The face of the cupin domain-containing protein from Methylobacterium that this binder covers is a strand edge, the loop that follows it, and a stretch near the end of the chain. The binder is a 91-residue minibinder. With nothing tested in the laboratory, the structures were computed, and each effect was called from a structure prediction model's own score for the interface.

Target sequence: MDGYETLQVVVDLEPNFVLGWHTHPGTEAGYTVGGGGELRAKGKEAQMLKPGSSWVTAAETPHMLQNGSEATKLFVTFTVQKGKPLSSPAPAPT

Starting binder sequence: MSELYERVKKKLEEFAERVGNGAKITLVFEDEEIAKYGDSPVSRERAEELAKELREIAKEVDDDFEVGVARMTDAVMVSFAGFLVVIKVKQ

Here is the predicted structure of the unmutated complex.
Amino acid sequence: MDGYETLQVVVDLEPNFVLGWHTHPGTEAGYTVGGGGELRAKGKEAQMLKPGSSWVTAAETPHMLQNGSEATKLFVTFTVQKGKPLSSPAPAPT
Amino acid sequence: MSELYERVKKKLEEFAERVGNGAKITLVFEDEEIAKYGDSPVSRERAEELAKELREIAKEVDDDFEVGVARMTDAVMVSFAGFLVVIKVKQ
């Protein structure tokens, strides 16, 4: 297994869902189709996502999303190492 | 560990053992993976059936648990009581 692969993932979150702290073995670039919530990433100030919001999370950067009161749909493009888990749980940053 | 944590964990482990040979399931508690079961991603229809079973398990422990569901191209995730159950879905 070598190299990177690009994955396009659609994410649908029920209201109030907490996507807990985790990392990816590559870059995450996302776009908010509908709904919204609060994106937190190590080393960055929290970002409130709303329809049209985009973001980039660098490889191996712990991040989480607190969904808001509406259902949320995201399109997320990953450029990640082949053969590694796309997502891995991670401790919340101090 | 609280008795509630141990009770929920035991029920989730029993669930995952029962279905894991025909599925691919990861158990997470407070952002720490605690176990993996199986290696066979399931259809989205099957993942939704499993998510319904997990809602019933949560209700059996405490009817007032907030149960959350997230759906992704390659997974369905169900959360309650600090646990997250990740069910891999066939792409």

The target's strand runs from Q8 to L13 and shows the binder mostly nonpolar side chains. E14 adds a negative charge, F17, L19 and W21 add greasy bulk, and L86, P89, A90 and P91 complete the site.

The starting binder, the first baseline, laid its own strand (V69 to M72) along this edge. V69 and R71 made backbone hydrogen bonds with target E14 and D12, and T73, in the loop just after, did so with V10. R71 and R55 formed salt bridges with E14. A70 touched F17, M72 sat on V11 and L19, and M77 covered F17 and L19. Further along, V28 touched P89 and D31 met G20 and W21.

## Variant 1: E32R and M72E

It would seem that E32R and M72E together left predicted affinity for the target lower, so the baseline stood. Residue 32, on the binder's first listed strand region, brushed target P89 lightly before and after. M72, on the central strand, had covered V11 and L19; E72 kept only V11. A likely reason is that a charged side chain suits this nonpolar patch poorly, though the pair was not separated.

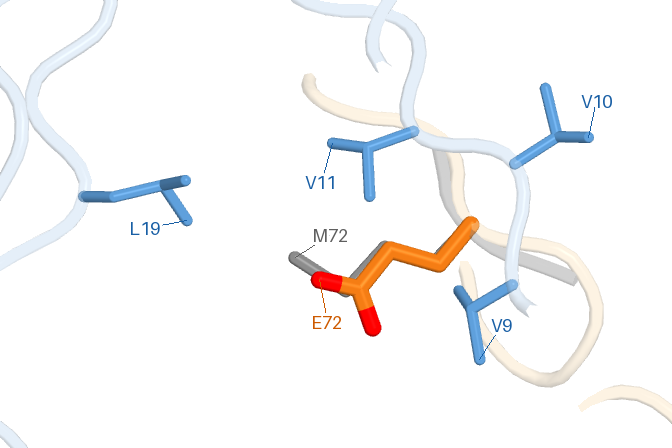
M72E in the binder, with the old side chain in gray, the new one in orange, and target residues V9, V10, V11 and L19 in blue. Each close-up shows one of several predicted models, with close polar atoms joined by dashes; the discussion ignores those that don't recur across predictions.

## Variant 2: R55K and T73S

When R55K and T73S were put into the binder, predicted affinity for the target fell, and neither was kept. On helix 2, R55 had formed a salt bridge with target E14; K55 kept the positive charge but made only slight contact. S73 preserved every contact of T73: the touch on V9, the backbone pairing with V10, and the side-chain hydrogen bond to V10's backbone. The lost salt bridge may explain the drop, but the two mutations were tested only together.

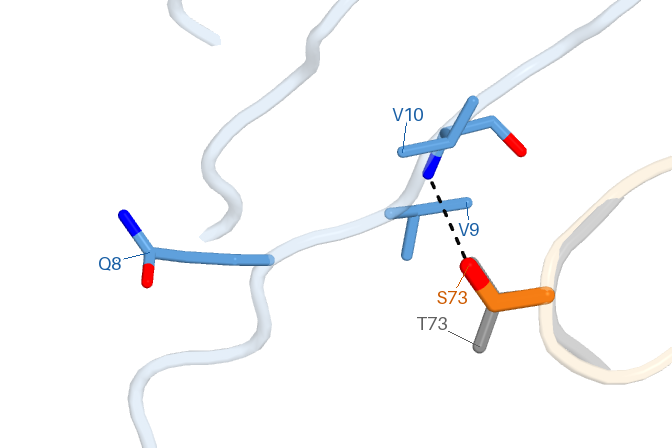
T73S in the binder, beside target residues Q8, V9 and V10.

## Variant 3: A70N

A70N was likely, relative to the baseline, strongly detrimental to binding the target, by prediction. The baseline was unchanged. A70 sits mid-strand, where its small methyl group rested on target F17. With N70 the model gave no placement it could trust, so no new contacts can be read. Asparagine is larger and polar, and either trait could be unwelcome against an aromatic ring.

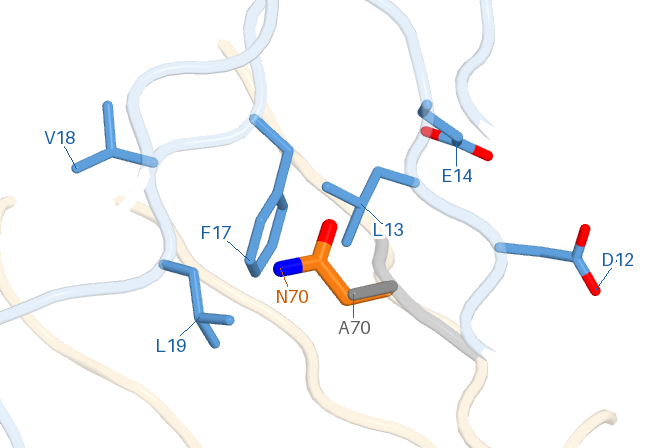
A70N laid onto the earlier design's pose, near target residues D12, L13, E14, F17, V18 and L19.

## Variant 4: M72G

On the matter of M72G, predicted binding suffered badly, and M72 stayed. Glycine has no side chain to cover V11 and L19, and G72 only grazed Q8 and V9. The whole pose shifted: V28 left P89, while D31 lost G20 and its hydrogen bond to W21's backbone, moving onto S88 and P89. E66 of the binder gained contact with F17. The loss of nonpolar bulk at 72 probably contributed to the change.

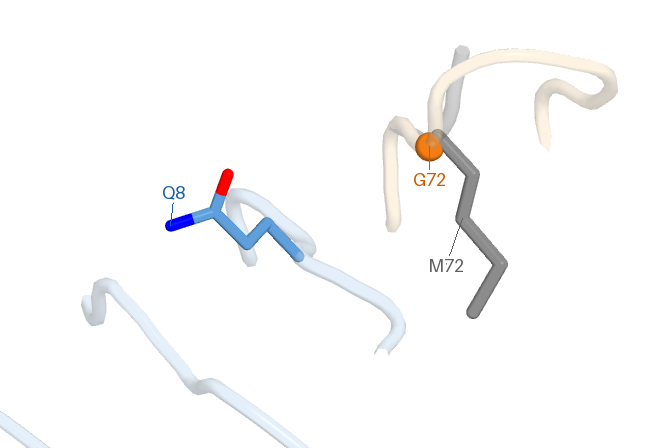
M72G in its new pose, with the old binder laid over it and target residue Q8 shown.

## Variant 5: A70S and M77R

With A70S and M77R introduced, the computed verdict for binding was severe impairment, so both were dropped. A70 had touched target F17, and M77, on the neighboring strand 4, had covered F17 and L19. The model settled on no reliable placement for the variant. Arginine puts a charge where a nonpolar side chain had been, which may be costly, but the pair leaves the share of each mutation unknown.

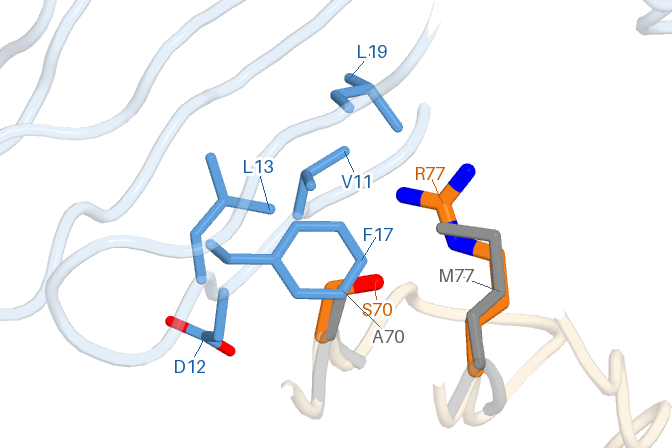
A70S and M77R in the binder, near target residues V11, D12, L13, F17 and L19.

## Variant 6: V69I

It would seem that V69I left predicted affinity for the target lower, and V69 remained. This strand residue held target E14 through backbone hydrogen bonds and rested its side chain against it. I69 did all of the same things. Isoleucine is only slightly larger and just as nonpolar, and the contacts do not explain the decline.

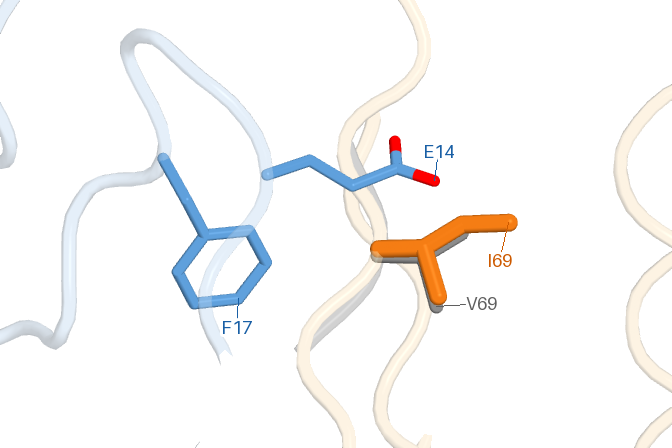
V69I in the binder, beside target residues E14 and F17.

## Variant 7: E33Q

When E33Q was put into the binder, predicted affinity for the target fell, leaving the baseline in place. E33 lies on strand 2 at the edge of the interface, where it just reached target P89, and Q33 did the same. The mutation removed a negative charge while keeping a similar size, yet nothing in the contacts accounts for the result.

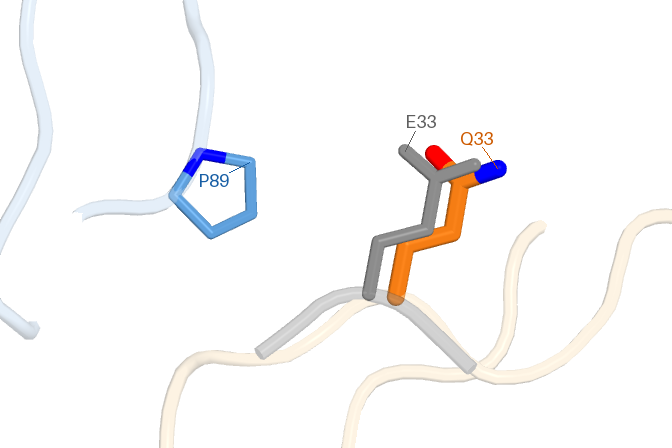
E33Q in the binder, beside target residue P89.

## Variant 8: M72Y and D74F

M72Y with D74F was likely, relative to the baseline, neutral for binding the target, by prediction, and was not carried forward. Y72 covered V9 and V11 but not L19, which M72 had reached. In the next loop, D74 had only grazed L86, whereas F74 settled against both V9 and L86. M77 meanwhile lost L19. Contacts gained by the aromatic rings may have offset those lost.

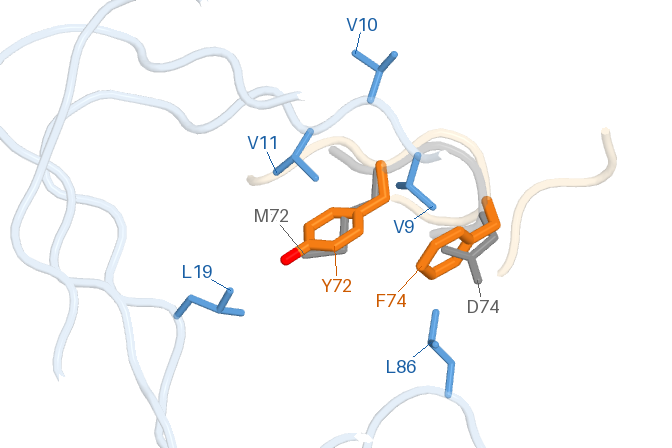
M72Y and D74F in the binder, near target residues V9, V10, V11, L19 and L86.

## Variant 9: R55H and M77F

On the matter of R55H and M77F, predicted binding suffered severely, and the baseline held. H55 made no steady contact with the target, so R55's salt bridge with E14 was gone. F77 still covered F17 and L19, as M77 had. V69 also lost a backbone hydrogen bond to E14. Weaker engagement of the acidic E14 is a plausible cause, although the mutations came as a pair.

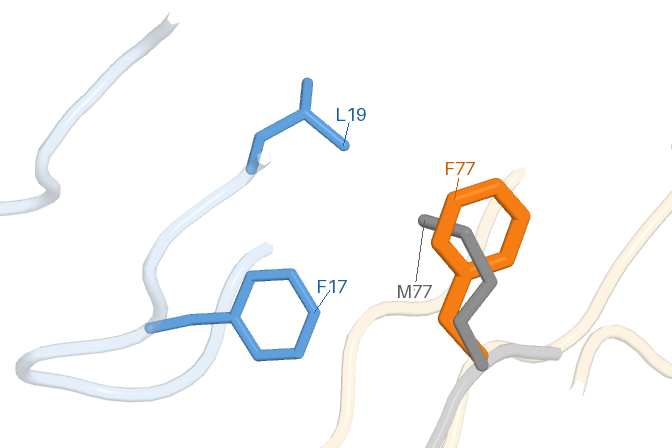
M77F in the binder, beside target residues F17 and L19.

## Variant 10: V67L

With V67L introduced, the computed verdict for binding was impairment, so V67 was retained. V67, in the loop leading into the central strand, had lightly touched target E14. L67 made no steady contact, and V69 nearby lost a backbone hydrogen bond to E14. The bulkier leucine may have disturbed this approach to the strand.

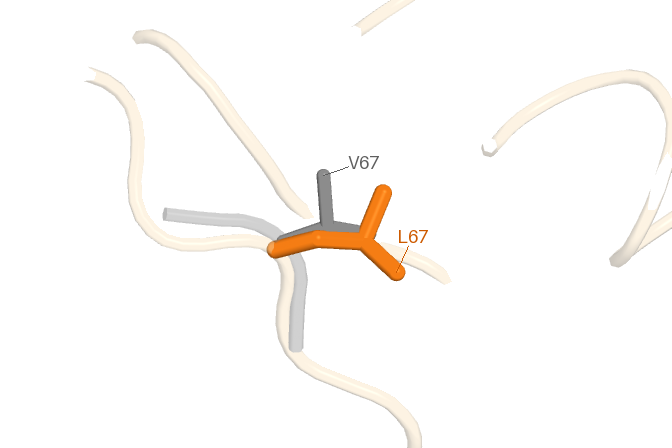
V67L in the binder, with no target residue close enough to be drawn.

## Variant 11: R71N and M77F

It would seem that R71N and M77F left predicted affinity for the target much lower, and neither was adopted. R71 had paired its backbone with target D12 and formed a salt bridge with E14. Asparagine has no charge to replace that salt bridge. The model gave no trustworthy placement, however, so the fate of M77's contacts with F17 and L19 is unclear, as is each mutation's share.

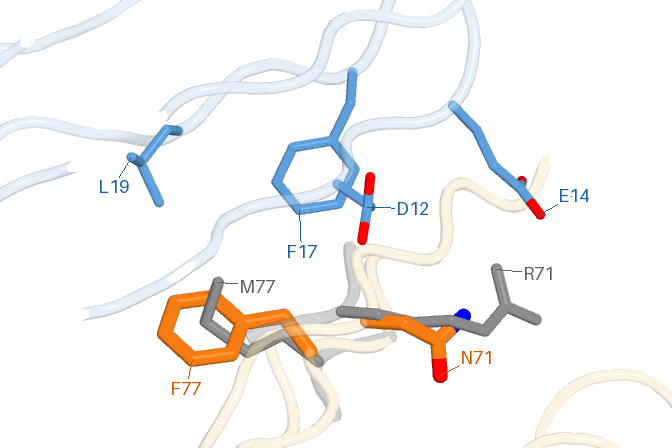
R71N and M77F laid onto the earlier design's pose, near target residues D12, E14, F17 and L19.

## Variant 12: E33D

When E33D was put into the binder, predicted affinity for the target fell sharply, and E33 stayed. Aspartate keeps the negative charge on a shorter side chain. D33 actually made firmer contact with target P89 than E33 had. The added contact did not help, and the contacts offer no explanation for the size of the loss.

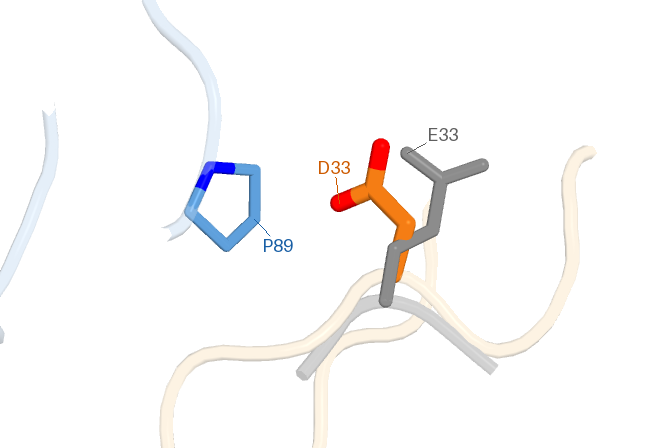
E33D in the binder, beside target residue P89.

## Variant 13: G68N and V69K

G68N with V69K was likely, relative to the baseline, neutral for binding the target, by prediction, so the baseline did not move. G68 had lightly touched E14 and F17; N68 rested on F17 and its side chain hydrogen-bonded to P15's backbone. K69 kept all of V69's contacts with E14. E66 gained a hydrogen bond to N16 and L84 gained F17, but R71 lost its salt bridge with E14. These gains and losses may have balanced.

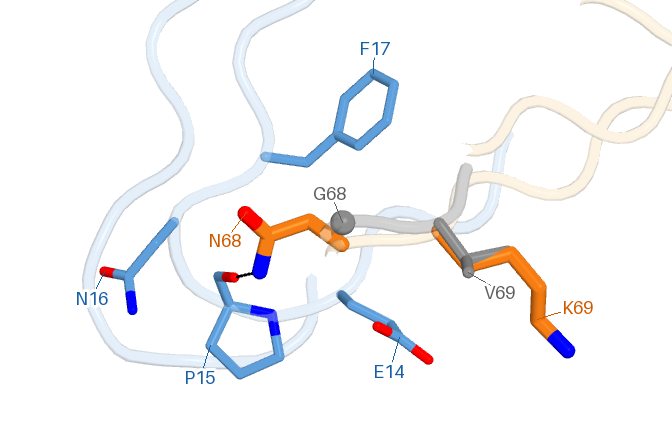
G68N and V69K in the binder, near target residues E14, P15, N16 and F17.

## Variant 14: D74H

On the matter of D74H, predicted binding improved, and H74 was carried into a new baseline. D74 had only grazed target L86; H74 lay against both V9 and L86. Histidine's larger, aromatic side chain probably suits these nonpolar neighbors better than a small acid. Contact alone may not be the whole story, since F74 reached the same two residues in a neutral pair.

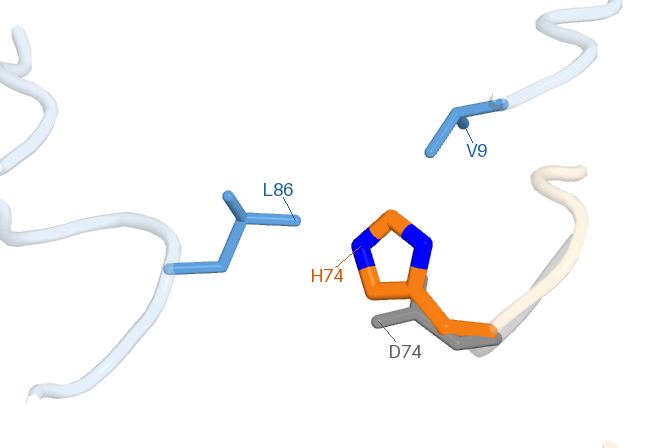
D74H in the binder, beside target residues V9 and L86.

## Variant 15: M72F

With M72F introduced into the H74 baseline, the computed verdict for binding was no clear change, so M72 was kept. F72 retained M72's contacts with target V11 and L19 and added V9. Phenylalanine is also large and nonpolar, which may be why it was tolerated; the extra contact brought no visible gain.

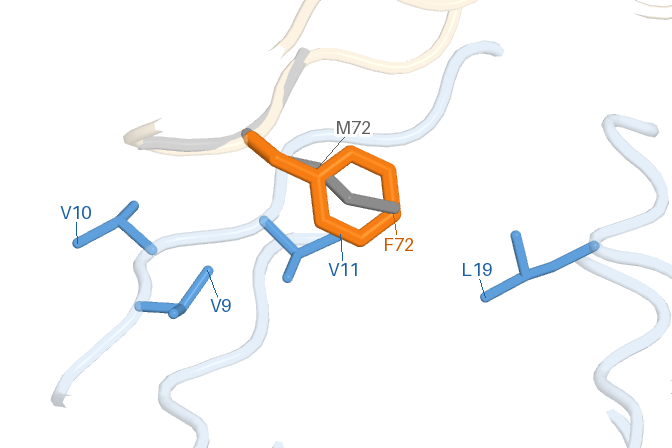
M72F in the binder, near target residues V9, V10, V11 and L19.

## Variant 16: M77I and L84E

It would seem that M77I and L84E left predicted affinity for the target higher, and both joined H74 in the baseline. In the H74 design, M77 had only lightly touched F17 and L19; I77 rested firmly on F17. On strand 5, L84 had grazed F17, while E84's side chain hydrogen-bonded to G20's backbone. The new polar contact and the firmer nonpolar one may both have helped, but the pair does not divide the credit.

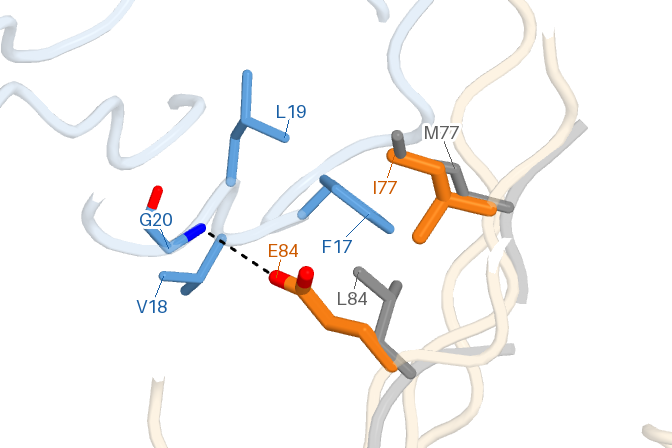
M77I and L84E in the binder, near target residues F17, V18, L19 and G20.

## Variant 17: V69M and M72H

When V69M and M72H were put into the binder, predicted affinity for the target fell sharply, and the baseline was kept. M69 reproduced V69's contacts with E14. H72 held V11 but lost L19, and H74 came away from V9 and L86. Histidine is more polar than methionine, which may suit this nonpolar patch less well, though V69M cannot be cleared.

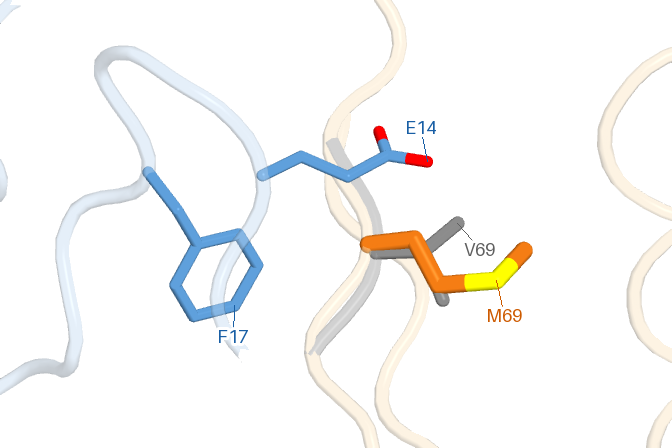
V69M in the binder, beside target residues E14 and F17.

## Variant 18: D62N and M72F

D62N with M72F was likely, relative to the baseline, neutral for binding the target, by prediction, and was not adopted. Residue 62, in a loop, had no steady target contact in either form. F72 again covered V9, V11 and L19. As before, one large nonpolar side chain seemingly stood in for another.

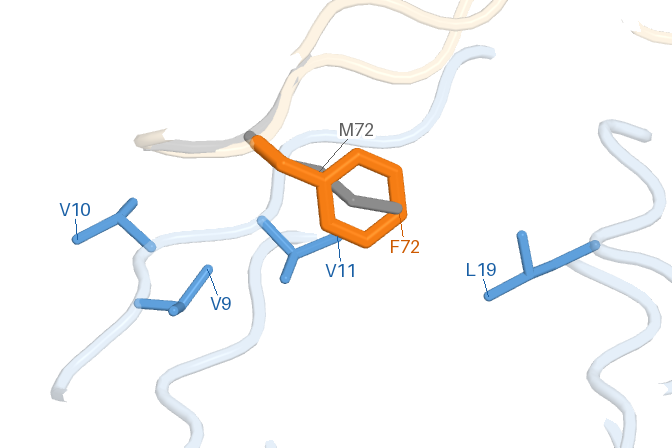
M72F in the binder, near target residues V9, V10, V11 and L19.

## The final design

The overall best was the baseline left by variant 16, carrying D74H, M77I and L84E. Its predicted binding was far better than the starting design's, and its modelled interface was confident.

Final binder sequence: MSELYERVKKKLEEFAERVGNGAKITLVFEDEEIAKYGDSPVSRERAEELAKELREIAKEVDDDFEVGVARMTHAVIVSFAGFEVVIKVKQ

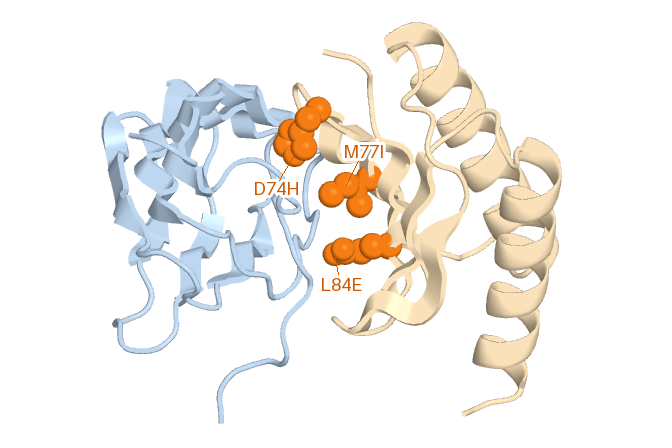
The whole final complex, with the target in pale blue, the binder in pale orange, and the side chains that differ from the start as orange spheres.

## What this target wants from a binder

The predictions favor a binder strand paired along the target's edge, with large nonpolar side chains facing V9, V11 and L19. At binder position 72, methionine and phenylalanine fared alike, and tyrosine was tolerated in a pair. Glycine did badly alone, and glutamate and histidine appeared only in losing pairs. Position 70 favors small, nonpolar alanine against F17: asparagine alone was very poor, and serine failed alongside M77R.

Around E14, the safest reading is to keep arginine at 55 and 71, since every replacement tried there came in a losing pair. Position 69 gave mixed results that its contacts do not explain, so valine is simply the cautious choice. Valine at 67 and glutamate at 33 are also best left alone.

At 74, histidine is favored over aspartate for reaching V9 and L86. Isoleucine at 77 and glutamate at 84 are favored as a pair, meeting F17 and G20's backbone. Phenylalanine or arginine at 77 appeared only in losing combinations, so their own effects remain open. Above all, the predictions advise against polar or missing side chains where the target's surface is nonpolar, and against assuming that an added contact means a better binder.